Nanobody design against the LLaBIII specificity domain

How can a nanobody hold a surface where a largely polar, partly acidic loop runs beside hydrophobic side chains on a helix? Polar groups that lose their water need new partners, while nonpolar ones need a close fit. This is the problem posed by the target, the bacterial Type ISP restriction-modification enzyme LLaBIII C-terminal specificity domain-containing protein. All structures and effects described here come from computation, with none measured by experiment.

Target sequence: MPYPTHTKTFIELVKLGGELRRIHLLESPSVEQYITQYPEDGSNIVEKPIYKHGNVYINDTQYFANVPEVAWTFYIGGYQPAQKWLKDRKDRALDFEDILHYQKIIVALTETNRIMQEIDTVLVEI

Starting nanobody: QVQLVETGGGLVQPGGSLRLSCTASGFTFSDAPMNWVRQAPGKGLEWLSGINGGGSYTYYVDSVKGRFTISRDNAKNTLYLQMNSLQPDDTAVYFCARGPFIVINGKVYSDYWGQGTQVTVSS

Folding the sequences together gives this model.
């Protein structure tokens, strides 16, 4: 890993890394800046999750709206959290806490992508 | 005490424009995601648009994309909805709401709601 040539750049990279850790632990207040909605009533049962034009359908009629594609496809290690979390809940009805938790996961993945872009920008400016 | 007060509603002809405002007090406005929601006569609540606390992410239901613009001025604790190209189907009471928008088991959840402002689009 190249060493930063300026103290300010190193401090900025440390701050961005710390923010990523808090987001992944769902400890950052930023994960409560919700960007998705769950607008349709229904059974809340998860069938086969499908992404269509910004919506993550959990069944034929119900979906999370406004899911960024970068969040839906984001990999952590060998898996995609936005997809796996729903697949692991196949044939179960989501309750309110499940829905709220998934909305936090989507914010966390979206913010992780944003912060990683910022880290790339800082490294280019060195 | 949390308060959300909508203003700017009224009667407008089809094709016209209105700008709604929602003035917030009693909480740290810049930390809170905000939404616009409407209720047409005899209908349920319909989510229209949302914005995160910092204002960097805005979201719209398809039926209003390109016509409505959500924004916020965190220095003035105010949320806005600019509504252009209004149609009779846009007639409703418009509410601002704080927090997530979730419909589950016959209930619509958001942390707090304003009292609403009437928008009527008629010839």
């Amino acid at each position: 890993m190249p060493y930063p040539t300026h103290t300010k750049t190193f401090i900025e990279l440390v701050k961005l890394g710390g923010e990523l850790r808090r987001i992944h632990l769902l400890e950052s207040p930023s994960v409560e800046q919700y960007i998705t909605q769950y607008p349709e009533d229904g059974s809340n049962i998860v069938e086969k999750p499908i992404y269509k034009h910004g919506n993550v359908y959990i069944n034929d009629t119900q979906y999370f709206a406004n899911v960024p594609e970068v969040a839906w496809t984001f990999y952590i290690g060998g898996y995609q959290p936005a997809q796996k979390w729903l697949k692991d809940r196949k044939d179960r009805a989501l309750d309110f806490e499940d829905i709220l938790h998934y909305q936090k996961i989507i914010v966390a993945l979206t913010e992780t992508n944003r912060i990683m872009q910022e880290i790339d920008t800082v490294l280019v400016e060195i | 005490q949390v308060q959300l007060v909508e203003t700017g509603g009224g009667l407008v002809q089809p094709g016209g424009s209105l700008r709604l405002s929602c003035t917030a007090s009693g909480f740290t406005f810049s930390d809170a995601p905000m939404n616009w929601v409407r209720q047409a006569p005899g209908k349920g609540l319909e989510w229209l648009s949302g914005i995160n606390g910092g204002g960097s992410y805005t979201y719209y239901v398809d039926s209003v994309k390109g016509r409505f613009t959500i924004s916020r001025d965190n220095a003035k604790n105010t949320l806005y909805l600019q509504m252009n190209s209004l149609q009779p189907d846009d007639t409703a009471v418009y509410f601002c709401a704080r927090g997530p928008f979730i419909v589950i088991n016959g209930k619509v959840y958001s942390d707090y709601w304003g009292q609403g402002t009437q928008v009527t689009v008629s010839s």

Residues are numbered sequentially along each chain, without an antibody numbering scheme. Each step is compared with the parent, the best design up to that point.

The first step combines T58I, V103K, I104F and N105G, and predicted affinity rises. In the binder's CDR3, Lys103 keeps valine's backbone hydrogen bond to target Tyr38 and brings a positive charge alongside target Pro39, Glu40 and Asp41. Phe104 lays a larger, aromatic surface against the target residues that isoleucine touched: Asn44, Asp95, Phe96 and Ile99. Gly105 gives up a hydrogen bond to target Asn44 but retains the backbone bond to Asp41, while Ile58 in CDR2, like threonine, makes no lasting contact. This step alone cannot apportion the credit, and all four changes pass into the new parent.

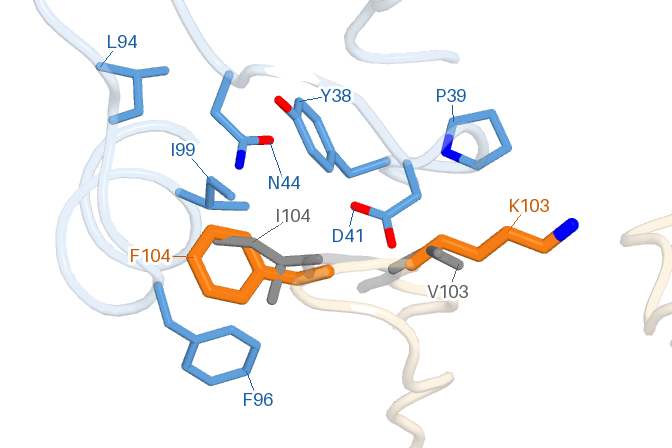
I104F and V103K, with old side chains in gray and new ones in orange, beside target residues in blue, including Tyr38, Asp41, Phe96 and Ile99. In every panel, a dashed line is a polar contact in that particular model; the text follows the consensus of the predictions, so the two can differ.

P100G, in CDR3, is expected to hurt. The binder's proline rests against target Tyr34, which glycine hardly reaches. Removing the ring probably costs both packing and loop rigidity, and proline stays.

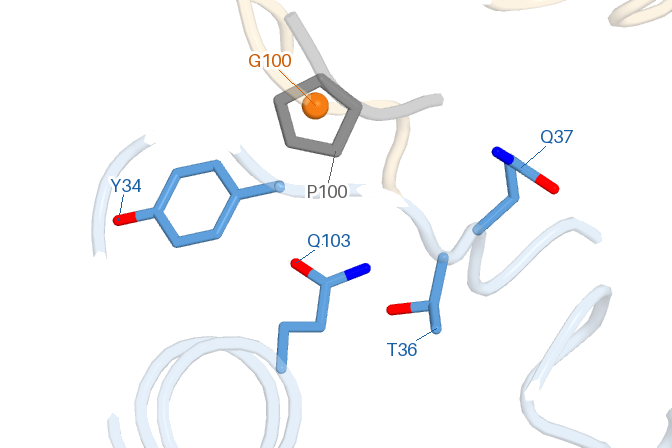
P100G with target Tyr34, Thr36, Gln37 and Gln103.

K103V restores the starting residue and is inferior by the score. Valine makes the same backbone bond to target Tyr38 and still touches Pro39, Glu40 and Asp41. The reversal isolates lysine as a useful part of the first step, plausibly through attraction to the two acidic residues, although no specific salt bridge is seen. Lysine is retained.

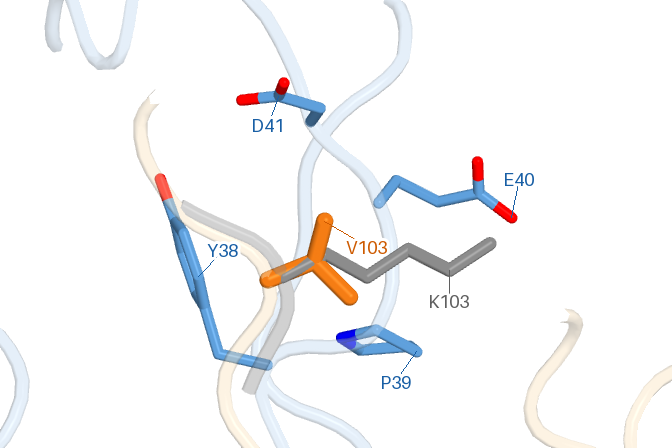
K103V with target Tyr38, Pro39, Glu40 and Asp41.

With Y59W, F101V, I102W and K103I together, predicted affinity falls steeply. In the parent, binder Tyr59 touches target Asn66, Phe101 lies against target Gln37 and Pro39, and Ile102 sits among target Tyr38, Phe96 and Ile99. The variant cannot be placed reliably on the target, so its contacts are unknown. Crowding at 102 and loss of charge at 103 are possible causes, but no single change can be blamed. The set is dropped.

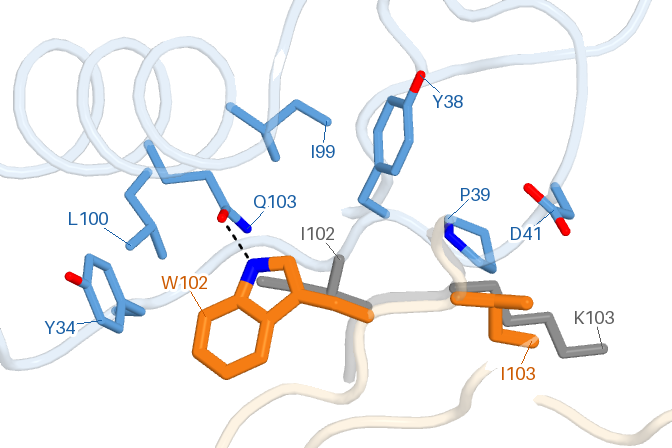
I102W and K103I with target residues including Tyr38, Asp41, Ile99 and Leu100.

The combination of P100V, F104S, G106K and Y109F is predicted to be strongly deleterious. Again there is no trustworthy model of the complex. The changes affect CDR3 residues that meet target Tyr34, Asp41 and the patch around Phe96. Serine at 104 would cover that patch poorly, though any of the other changes could contribute. The parent stands.

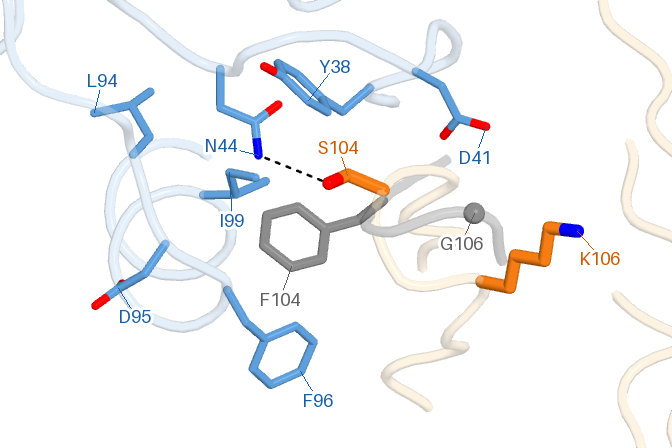
F104S and G106K with target residues including Asp41, Asn44, Phe96 and Ile99.

V108A, in CDR3, is superior by the score. Neither residue makes steady contact with the target, so the effect is presumably indirect. Binder Tyr57 gains contact with target Ile35, and binder Ile102 with target Gln103, while hydrogen bonds to target Gln37 are lost. These mixed shifts do not clearly explain the gain. Ala108 is carried forward.

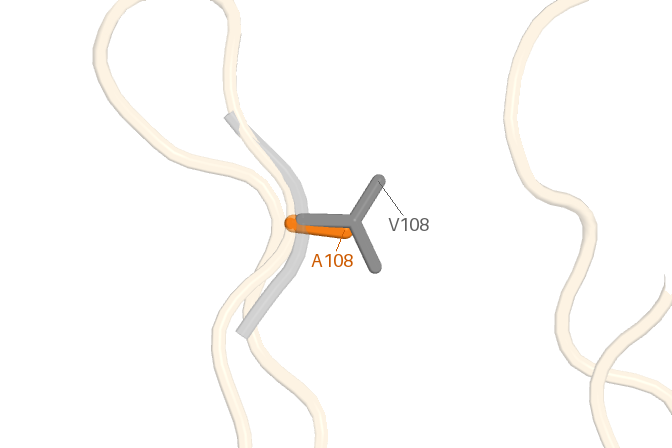
V108A, with no target residue near enough to be drawn.

G106H is expected to hurt badly. The backbone of binder Gly106 hydrogen-bonds to target Asp41, whereas histidine finds no stable partner and the nanobody sits differently on the target. Glycine can adopt backbone angles that are costly for other residues, and this part of CDR3 may depend on them. Glycine is kept.

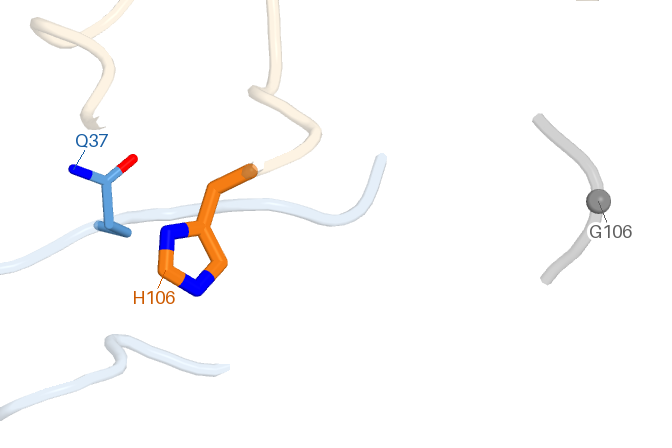
G106H near target Gln37, with the old binder laid onto the new pose.

Predicted affinity falls with I102N. The parent's isoleucine nestles among target Tyr38, Phe96, Ile99, Leu100 and Gln103. Asparagine instead lies by target Tyr34, Ile35 and Thr36 in a different binding arrangement, hydrogen-bonding to the backbone of the latter two. An amide is probably a poor match for the mostly nonpolar original site, and the change is discarded.

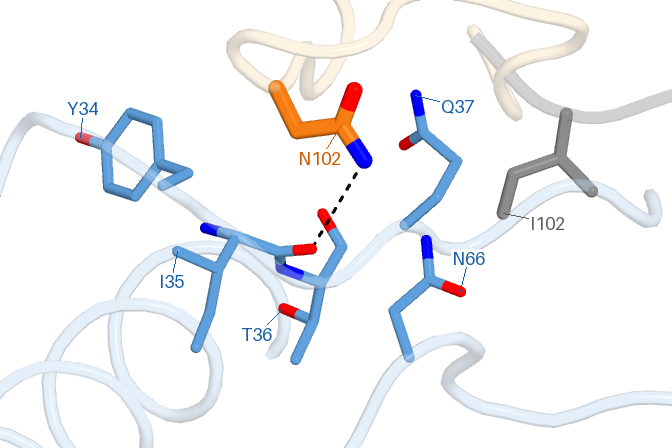
I102N near target Tyr34, Ile35 and Thr36, with the old binder laid onto the new pose.

The next step joins I102L to the reversals F104I, G105N and A108V, and is inferior by the score. Of its predecessor's target contacts, Leu102 keeps only Tyr38. Ile104 touches target Tyr38, Phe96 and Ile99 but not Asn44 or Asp95, Asn105 regains its bond to target Asn44, and Val108 remains out of contact. Thinner packing on the helix may be responsible, but the step also undoes the favorable Ala108, so the cause is unresolved. None of it is kept.

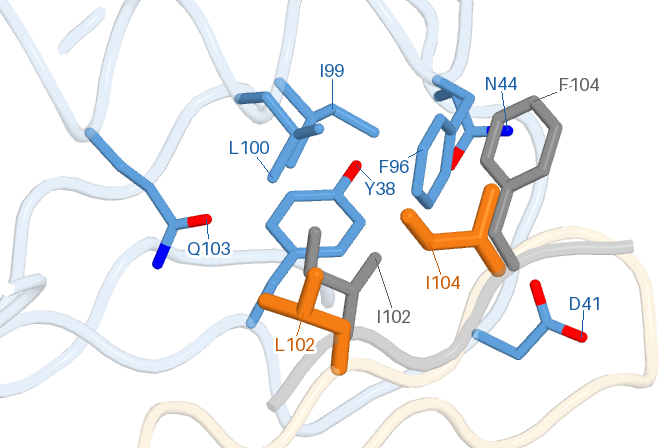
F104I and I102L with target residues including Tyr38, Phe96, Ile99 and Leu100.

P33L, in CDR1, is predicted to be beneficial. Proline touches target Gln33 and Tyr34, while leucine reaches Tyr34 and Ile35, a more hydrophobic pairing that likely suits it. Binder Asp31 takes over the contact with target Gln33, binder Asn35 hydrogen-bonds to target Gln37, and framework Trp47 meets target Pro39. Leu33 joins the parent.

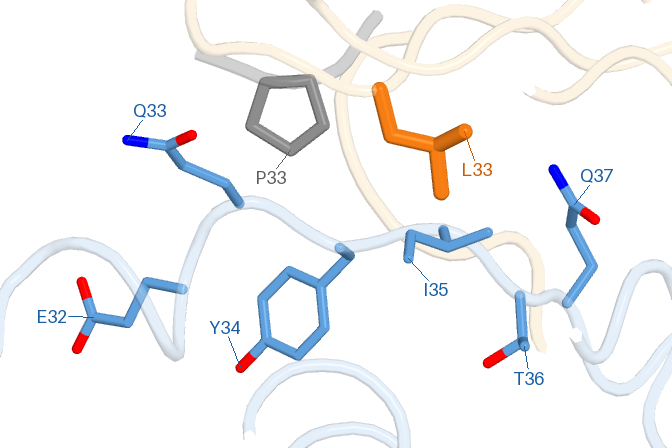
P33L with target residues including Gln33, Tyr34, Ile35 and Gln37.

G105T is predicted to be neutral. Threonine makes the same backbone hydrogen bond to target Asp41 as glycine and adds no contact, which suggests that the main chain does the work here. The parent keeps glycine.

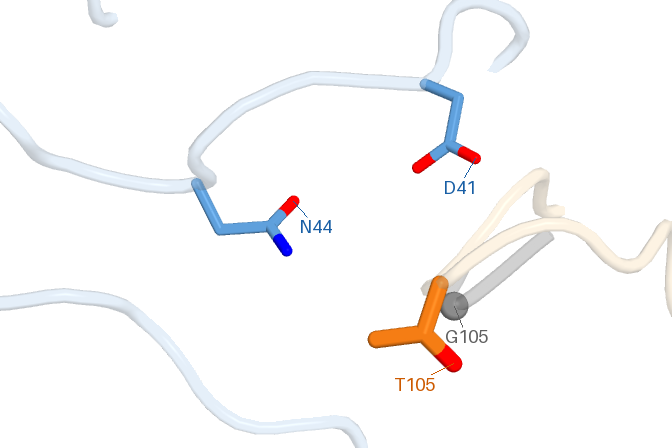
G105T with target Asp41 and Asn44.

With L33A, predicted affinity falls sharply. Alanine loses target Ile35 and only grazes Tyr34. Together with the advantage of leucine over proline, this suggests that binder position 33 needs enough nonpolar reach to span both residues. Leucine remains.

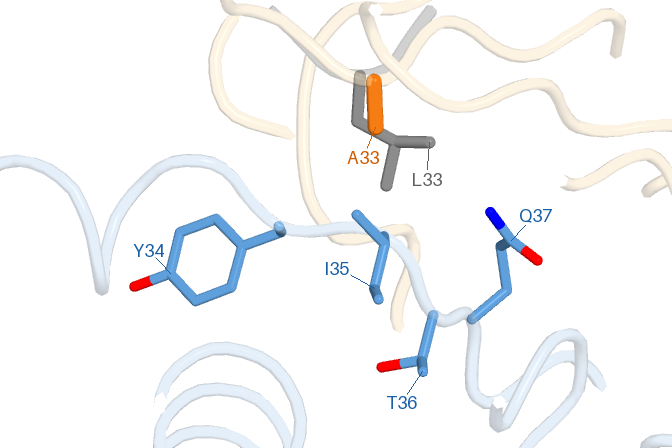
L33A with target Tyr34, Ile35, Thr36 and Gln37.

G105N on its own is about level with the parent by the score. Asparagine preserves the backbone bond to target Asp41 and adds a hydrogen bond to Asn44. That bond may merely replace one with water, leaving little net gain, and the change is not adopted.

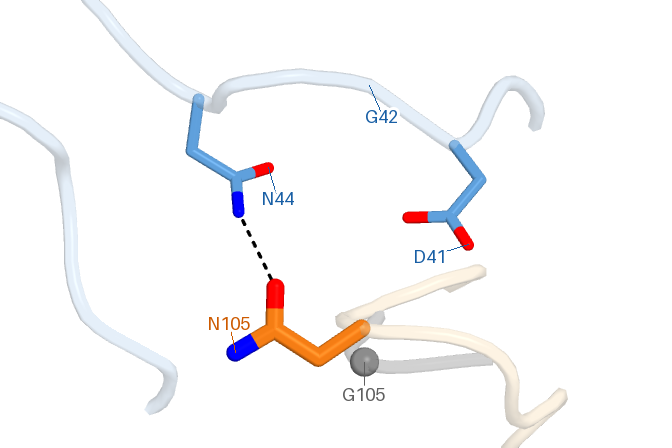
G105N with target Asp41, Gly42 and Asn44.

P100F is far inferior by the score. In the current parent, binder Pro100 touches target Tyr34 and Gln103. Phenylalanine keeps Tyr34 and trades Gln103 for target Leu100. That exchange hardly accounts for so large a loss, which may instead reflect excess bulk and the removal of proline's backbone constraint. The parent is unchanged.

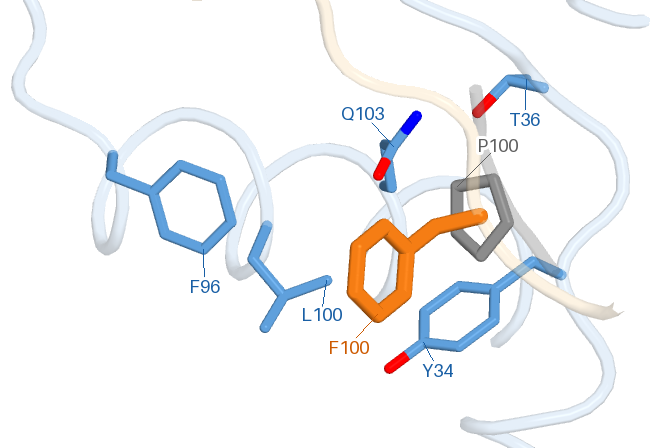
P100F with target residues including Tyr34, Leu100 and Gln103.

P100N is predicted to be deleterious. Asparagine retains both of proline's contacts and adds a hydrogen bond to target Gln103, but binder Asp31 and Asn52 lose touch with target Gln33 and Ile35, respectively. The new bond apparently cannot make up for the shape that proline provides, so proline stays.

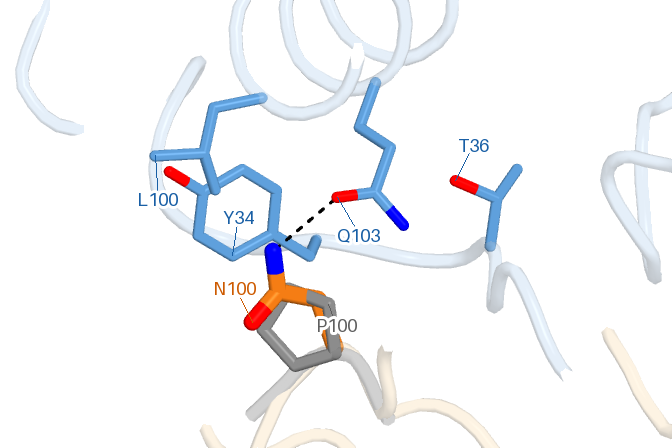
P100N with target Tyr34, Thr36, Leu100 and Gln103.

P100M is expected to hurt greatly. Methionine touches target Tyr34 and Gln103 just as proline does, so the contacts do not explain the result, and the change is rejected. Every single replacement tried here loses, the bulky ones most, which points to a need for a compact, rigid residue.

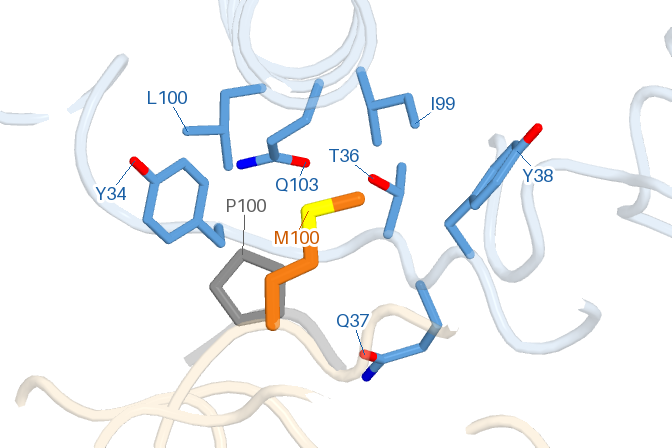
P100M with target residues including Tyr34, Tyr38, Leu100 and Gln103.

The best design overall is the one reached with P33L, which also carries T58I, V103K, I104F, N105G and V108A. It is far superior to the start by the score, and its interface is modelled with confidence.

Final nanobody: QVQLVETGGGLVQPGGSLRLSCTASGFTFSDALMNWVRQAPGKGLEWLSGINGGGSYIYYVDSVKGRFTISRDNAKNTLYLQMNSLQPDDTAVYFCARGPFIKFGGKAYSDYWGQGTQVTVSS

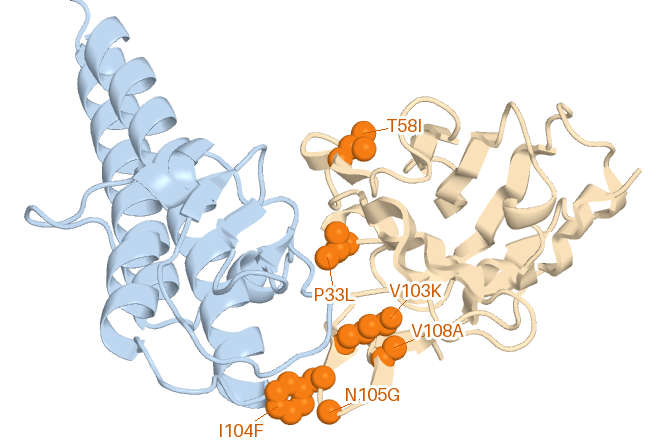
The final complex, with the target in pale blue, the binder in pale orange and side chains that differ from the start as orange spheres.

The predictions favor a binder whose CDR3 pairs its backbone with target Tyr38, through Phe101 and Lys103, and covers target Phe96 and Ile99 with hydrophobic side chains. Ile102 and Phe104 provide that cover, although position 104 is never varied alone. The predictions also favor lysine at 103 beside the acidic loop, proline at 100, glycine at 106, alanine over valine at 108, and leucine at CDR1 position 33 against target Tyr34 and Ile35. Binder Trp47, Tyr57 and Tyr59 extend the interface with aromatic contacts, while position 105 accepts glycine, threonine or asparagine. By the same predictions, the things to avoid are bulk at 100 or 106, a polar residue at 102, a very short side chain at 33, and giving up a good fit for an extra hydrogen bond.